User: A tyrosine on the target, Endonuclease 2 from Mesangiospermae, meets both helices of this minibinder.

Target: MANQKGLHVVMMIITVWLLYAAPNIHGWGKEGHEIICKIAQTRLDETAAKAVKELLPESAEGDLSSLCLWADRVKFRYHWSSPLHYINTPDACSYQYNRDCKDESGEKGRCVAGAIYNYTTQLLSYKTAASSQSQYNLTEALLFVSHFMGDIHQPLHVSYASDKGGNTIEVHWYTRKANLHHIWDSNIIETAEADLYNSALEGMVDALKKNITTEWADQVKRWETCTKKTACPDIYASEGIQAACDWAYKGVTEGDTLEDEYFYSRLPIVYQRLAQGGVRLAATLNRIFG

Starting binder: SQKEENARLVAFLRRLEPLVDRMIARVESDLAAAQQRLAAEQVRWGGELTEETEEARYAVDKLEYVLKLFQEIKAQIQRDIAEAQA

The two are predicted to dock like this:
């Protein structure tokens, strides 16, 4: 009793101190979410583009990408939203909604797939509302969907609970200490931007948009296919865990240095998932608003 | 003995109190700076929702939550001391 109370207090102090000192742990970093939202906005039809502009605050000046990080900014205001950014799977290369989409307390539907279902359903009411000027509800739903569509396309956001989506896998990215999760969130994109696009993110966005209309043109129709009026997040999540197994985790051992071979072999996967996220976000918004 | 265990617990918890107090003071200082930054961004943007105002608001929200948690830990320490001395 007495020794357990002392240990409990120390553990509480350490836990809160770690929260105070911790960096943000999210899906794609700033660049990934901006890329996805920039791709999506250029693919909106006229009806969806008008709805998005109406739902965005005037200060965004019609630019969806300016607020695609908002869902990360509200984690401490909307504490309940923290588990909605990812899916934890067992140590298996498969995803099942009923098994895997839950929070730490086991409440079903509290994962990124469930969040996409919820907020796309909320957005359906845009067309039936007597007044569509609900900044506190439909604006937030738009910003959540825009962010979470990005998150579900990051392979390590649909990955093993046992390593916290690769966060506990300590490696080096070239000469820098990193964890595997952060490499997929940020480091691959940052290295590509610096080394291949002369530190200009717009160059990467333009290259992906070009591939969507050329190299990937036939695949884009398959990516957009969804039997629901809203979105098909279970398909996106199943692709994610498969990519996590086939590419993110494959060949990685604790303490490894991941450099040119890993970077160049996984970069095409990062490109594809960014493009898919943008294409599917636009298709989702076009179906909902159109 | 139970009396000896309680005395050791009280002594240990009393050593933790000043550490928690220092953490609270540090968080309070950071929170005051974050609140000042948020107010400045709100003026700059006329109360509009922007990336800049939301980033500043995130800092305030995080520090408020952390402060609340440290204050709860201090209250728990005080309750445990009182219980062990009863």
């Amino acid at each position: 009793m007495a020794n357990q109370k002392g240990l409990h207090v120390v553990m509480m102090i350490i836990t809160v101190w770690l929260l105070y000192a911790a960096p943000n742990i999210h899906g794609w970093g700033k660049e990934g979410h901006e890329i996805i939202c920039k791709i999506a906005q250029t693919r909106l039809d006229e009806t969806a583009a008008k709805a998005v502009k109406e739902l965005l605050p005037e200060s965004a000046e019609g630019d969806l990408s300016s607020l695609c990080l908002w869902a990360d900014r509200v984690k401490f205001r909307y504490h309940w939203s923290s588990p909605l950014h990812y899916i934890n799977t067992p140590d298996a290369c498969s995803y099942q909604y009923n098994r895997d989409c839950k929070d730490e307390s086991g409440e079903k539907g509290r994962c990124v797939a469930g969040a996409i279902y919820n907020y796309t359903t909320q957005l359906l009411s845009y067309k039936t509302a007597a007044s569509s000027q609900s900044q506190y509800n439909l604006t937030e739903a738009l910003l959540f969907v825009s962010h979470f569509m990005g998150d579900i396309h990051q392979p390590l956001h649909v990955s093993y609970a046992s390593d916290k989506g690769g966060n506990t896998i300590e490696v080096h990215w070239y000469t820098r200490k990193a964890n595997l999760h952060h490499i997929w969130d940020s480091n691959i994109i940052e290295t590509a931007e610096a080394d291949l696009y002369n530190s200009a993110l717009e160059g990467m966005v333009d290259a992906l948009k070009k591939n969507i209309t050329t190299e990937w043109a036939d695949q884009v129709k398959r990516w957009e296919t969804c039997t629901k009026k809203t979105a098909c997040p279970d398909i996106y999540a199943s692709e994610g865990i498969q990519a996590a197994c086939d590419w993110a985790y494959k060949g990685v051992t604790e303490g490894d240095t991941l450099e040119d071979e890993y970077f160049y072999s996984r970069l095409p996967i990062v490109y594809q998932r960014l493009a898919q996220g943008g294409v599917r976000l636009a298709a989702t918004l076009n179906r909902i608003f159109g | 003995s139970q009396k000896e265990e309680n005395a050791r617990l009280v002594a240990f918890l009393r050593r933790l109190e000043p550490l928690v107090d220092r953490m609270i003071a540090r968080v309070e200082s950071d929170l005051a700076a974050a609140q000042q930054r948020l107010a400045a961004e709100q003026v700059r943007w006329g109360g509009e929702l922007t990336e800049e105002t939301e980033e500043a608001r995130y800092a305030v929200d995080k520090l408020e939550y952390v402060l609340k948690l440290f204050q709860e830990i201090k209250a728990q320490i005080q309750r445990d001391i009182a219980e062990a001395q009863a």

What surrounds it?

Model: That is target Tyr20, which ends a largely hydrophobic helical stretch gripped by the binder. The binder's loop and second helix also reach a patch around target Trp70, Arg73 and Phe76. All structures and outcomes here are computed, with no binding measurements behind them. Each round mutates the reference, the best binder so far.

User: What comes of valine 20 to leucine with glutamate 51 to leucine?

Model: The pair is predicted to be damaging. Binder position 20 loses its packing on target Ile13, while position 51 gives up a salt bridge with target Arg73 and only grazes target Ser66, Leu67 and Leu69. Either loss could be responsible.

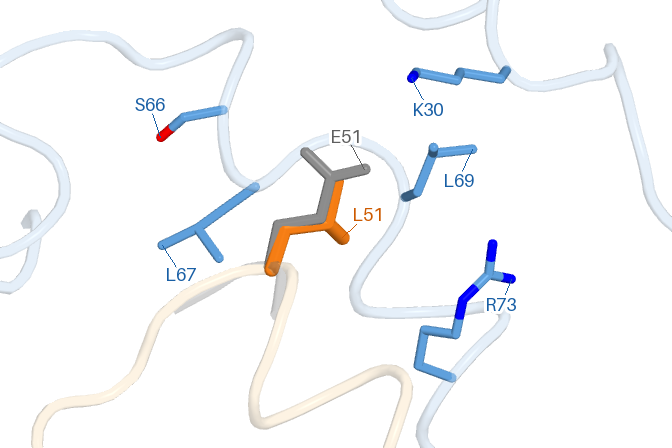
Glutamate 51 to leucine near target Leu67 and Arg73, with the old side chain gray, the new one orange and target residues blue. Here and below, any dashes link polar atoms that lie close in one sampled model; some don't hold up in repeat predictions, and the text doesn't count them.

User: And lysine 62 to isoleucine with phenylalanine 70 to leucine?

Model: They are predicted to be tolerated, and the reference stays. Binder Ile62 trades a hydrogen bond to the backbone of target Ala22 for packing against target Leu19, keeping target Phe76. Binder Leu70 touches target Val16 as the phenylalanine does.

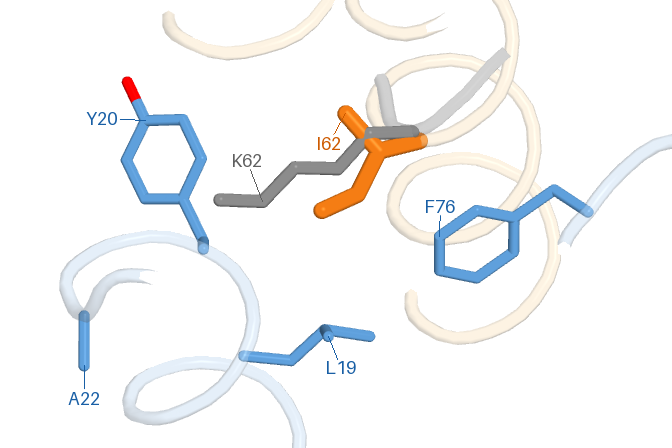
Lysine 62 to isoleucine beside target Leu19, Ala22 and Phe76.

User: What about asparagine 6 to glutamine?

Model: Predicted affinity is essentially unchanged, so the mutation is not kept. Neither amide makes lasting contact with the target.

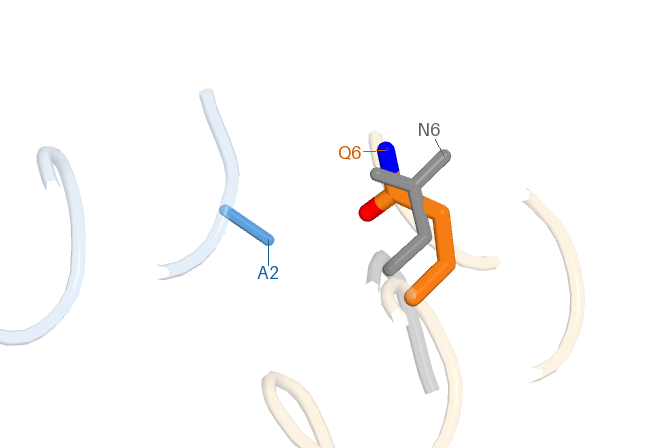
Asparagine 6 to glutamine, with target Ala2.

User: Threonine 50 to lysine?

Model: This is inferior by the score. The binder's loop threonine skims target Ser59 and Leu67, whereas lysine brushes target Glu31. Binder Tyr65 also leaves target His79, but that happens in the tolerated rounds too, so the contacts offer little explanation.

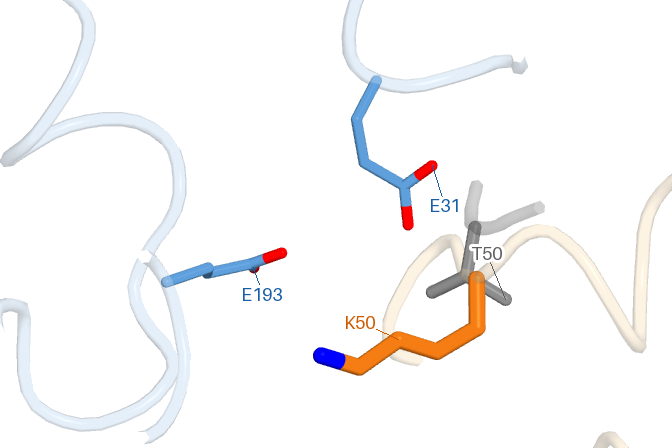
Threonine 50 to lysine, with the old binder overlaid on the new pose, alongside target Glu31 and Glu193.

User: How does lysine 62 to arginine fare?

Model: It is predicted to be advantageous and becomes the reference. Binder Arg62 still rests on target Phe76, but hydrogen-bonds to the backbone of target Leu19 and Tyr20 instead of Ala22. Its guanidinium group may suit the carbonyls exposed at this helix end. Elsewhere, binder Met23 gains packing on target Trp17, and binder Tyr58 loses a hydrogen bond to target Asn24.

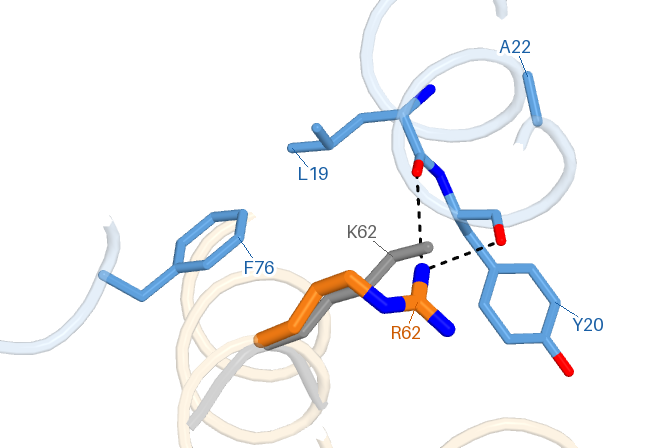
Lysine 62 to arginine among target Leu19, Tyr20, Ala22 and Phe76.

User: And threonine 50 to serine?

Model: Predicted affinity decreases sharply. Serine skims target Ser59 and Leu67 just as threonine does, yet binder Glu51 loses its salt bridge with target Arg73, and binder Phe70 leaves target Trp17. The missing methyl group may help shape the loop, though the local contacts do not explain so large a drop.

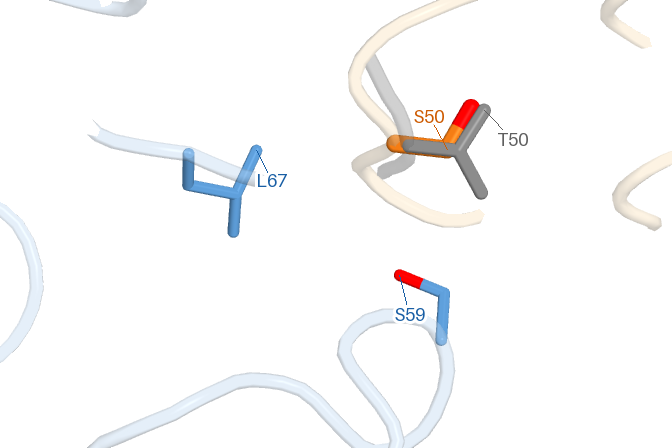
Threonine 50 to serine near target Ser59 and Leu67.

User: What about threonine 50 to valine with leucine 69 to valine?

Model: This round is inferior by the score. Binder Val50 has no stable target contact, while binder Val69 still reaches target Val16. Binder Glu54 loses its hydrogen bond to target Trp70, and packing shifts around target Val16 and Trp17. The two mutations' effects cannot be separated.

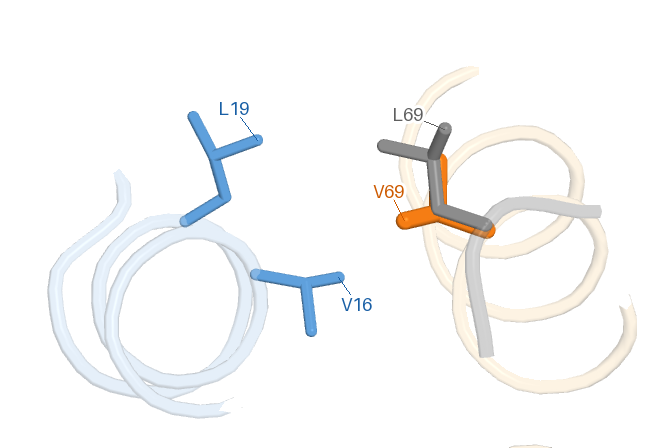
Leucine 69 to valine beside target Val16 and Leu19.

User: Leucine 16 to glutamine with glutamate 55 to aspartate?

Model: Together they are predicted to be severely damaging. Binder Leu16 nestles against target Val9 and Ile13, but glutamine hardly reaches the latter. Binder Asp55 gains a salt bridge with target Arg73, so the polar amide on a hydrophobic surface seems the likelier cause, although it is not tested alone.

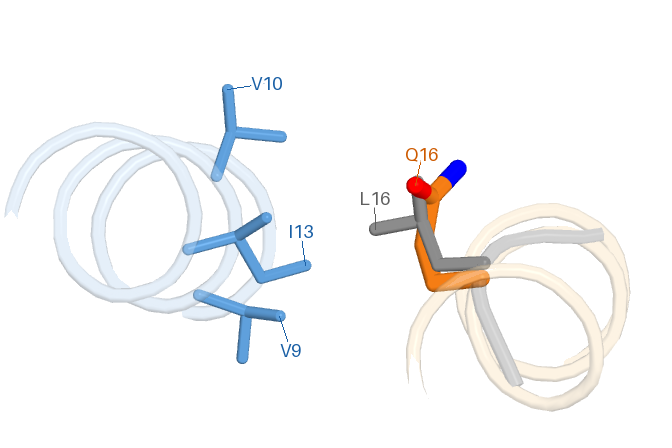
Leucine 16 to glutamine, with target Val9, Val10 and Ile13.

User: What comes of glutamate 48 to glutamine with glutamate 54 to methionine?

Model: Predicted affinity increases, and both mutations join the reference. Binder Gln48 adds hydrogen bonds to the side chain and backbone of target Ser59, where glutamate only packs. Binder Met54 gives up the hydrogen bond to target Trp70 and salt bridge with target Arg77, lying against target Leu69, Trp70 and Arg73. Binder Leu49 also reaches that tryptophan, and binder Glu55 replaces Glu51 as the salt-bridge partner of target Arg73. The patch plausibly suits a flexible nonpolar side chain, but the credit belongs to the pair.

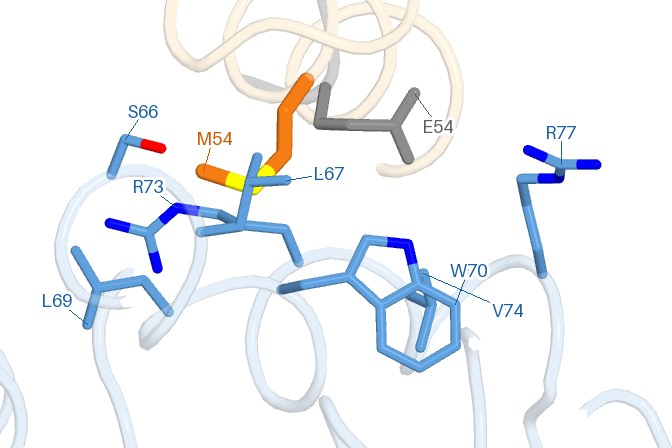
Glutamate 54 to methionine among target Leu69, Trp70, Arg73 and Arg77.

User: And methionine 23 to leucine with glutamate 55 to lysine?

Model: The result is far inferior by the score. Binder Leu23 merely grazes target Ile13 and Trp17, where the longer methionine packs. Binder Lys55 puts a positive charge beside target Arg73, ending the salt bridge, and binder Gln48 loses its hydrogen bonds to target Ser59. Both reach and charge may matter.

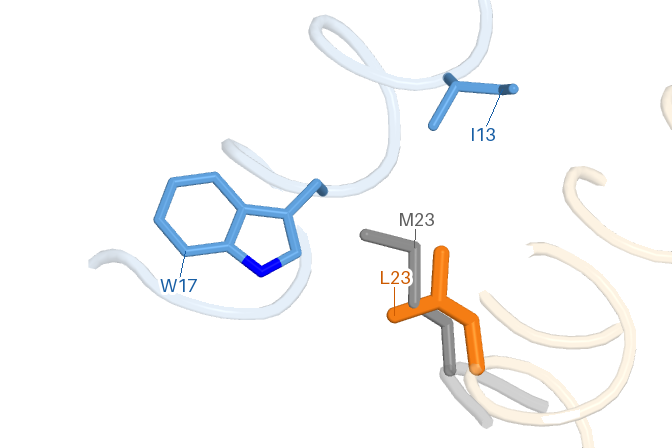
Methionine 23 to leucine beside target Ile13 and Trp17.

User: How about valine 27 to tryptophan with glutamine 76 to tryptophan?

Model: Predicted affinity decreases steeply. Binder Trp27 keeps target Tyr20 and adds target Trp17, while binder Trp76 keeps target Met12 and adds target His8. However, binder Arg26, Arg57 and Tyr65 lose their packing on target Tyr20, Arg77 and Leu19, respectively. The bulky rings may disturb the wider fit.

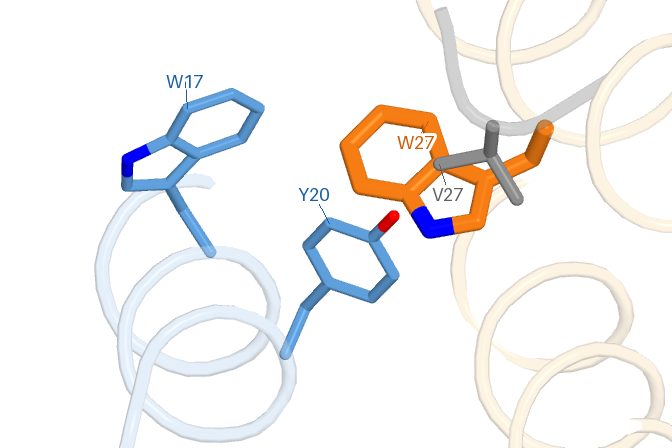
Valine 27 to tryptophan near target Trp17 and Tyr20.

User: Leucine 9 to arginine with leucine 16 to proline?

Model: These are predicted to be damaging. Binder Arg9 keeps target Ala2 but loses target Lys5, a like charge. Binder Pro16 keeps target Val9 but loses target Ile13, and binder Phe12 slides from target Gly6 and Val10 to Ala2 and Asn3. Proline may distort the binder's first helix.

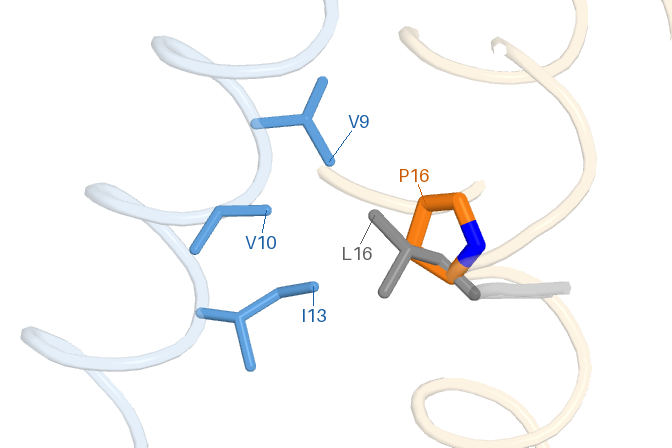
Leucine 16 to proline, with target Val9, Val10 and Ile13.

User: What does arginine 62 to methionine do?

Model: It is predicted to be tolerated, and the reference keeps arginine. Binder Met62 retains packing on target Phe76 without the backbone hydrogen bonds. Those bonds therefore look dispensable here, and may not be what explains arginine's earlier advantage.

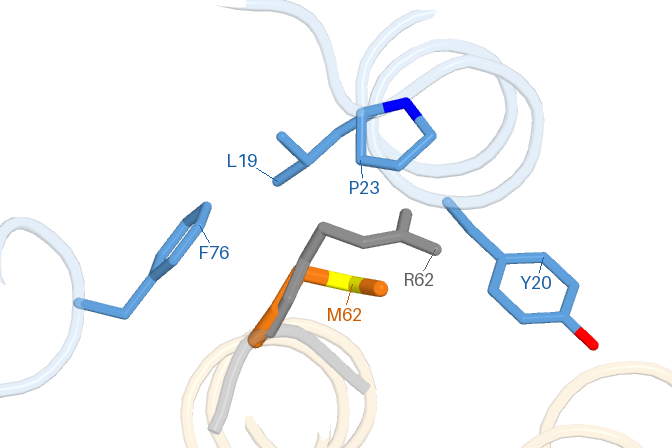
Arginine 62 to methionine among target Leu19, Tyr20 and Phe76.

User: And leucine 9 to valine with leucine 69 to phenylalanine?

Model: By the score, this pair is greatly inferior. The shorter binder Val9 holds target Ala2 but loses target Lys5, while binder Phe69 keeps leucine's contact with target Val16. Such modest changes leave the size of the drop unexplained.

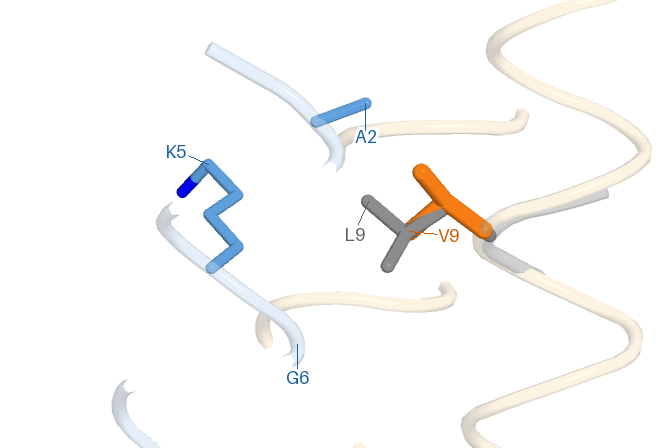
Leucine 9 to valine beside target Ala2, Lys5 and Gly6.

User: Tyrosine 58 to glutamate?

Model: Predicted affinity decreases. Binder Tyr58 lies against target Arg73 and Phe76; glutamate forms a salt bridge with the former but leaves the latter. Binder Leu49 also loses target Trp70. The new charge pair apparently cannot replace the ring's packing.

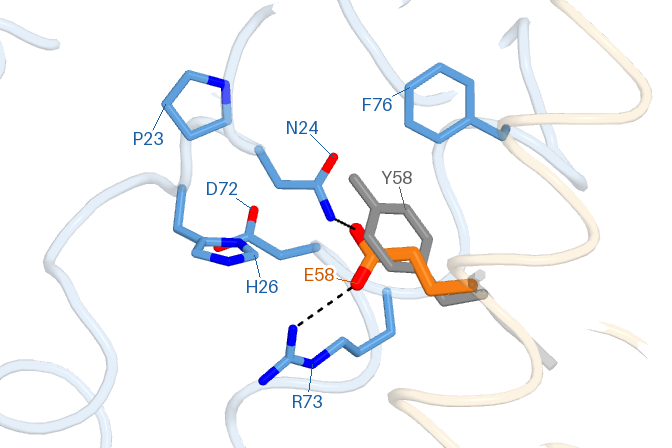
Tyrosine 58 to glutamate near target Arg73 and Phe76.

User: Which design is best overall?

Model: The one carrying lysine 62 to arginine, glutamate 48 to glutamine and glutamate 54 to methionine. It is superior to the start by the score, and its interface is predicted with confidence.

Final binder: SQKEENARLVAFLRRLEPLVDRMIARVESDLAAAQQRLAAEQVRWGGQLTEETMEARYAVDRLEYVLKLFQEIKAQIQRDIAEAQA

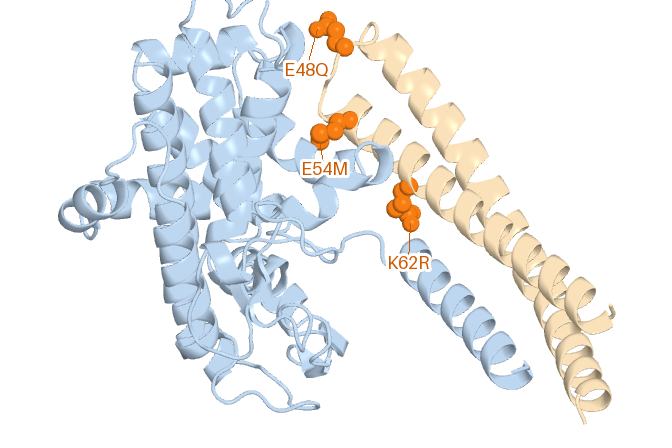
The final complex, with the target pale blue, the binder pale orange and the mutated side chains as orange spheres.

User: What does this target want from a binder?

Model: The predictions favor nonpolar side chains along the target's hydrophobic helix, notably binder Leu9, Leu16, Val20, Met23 and Leu69, though that evidence comes from paired mutations. Around target Trp70, Arg73 and Phe76, they favor an aromatic ring at binder position 58, glutamate at 55, arginine or methionine at 62, and nonpolar Met54 together with Gln48, whose amide meets target Ser59.

They argue against replacing binder Thr50, despite its faint contacts. More tentatively, they disfavor glutamine or proline at binder position 16, a positive charge facing target Arg73, and tryptophans at binder positions 27 and 76, where new contacts come at the expense of existing packing.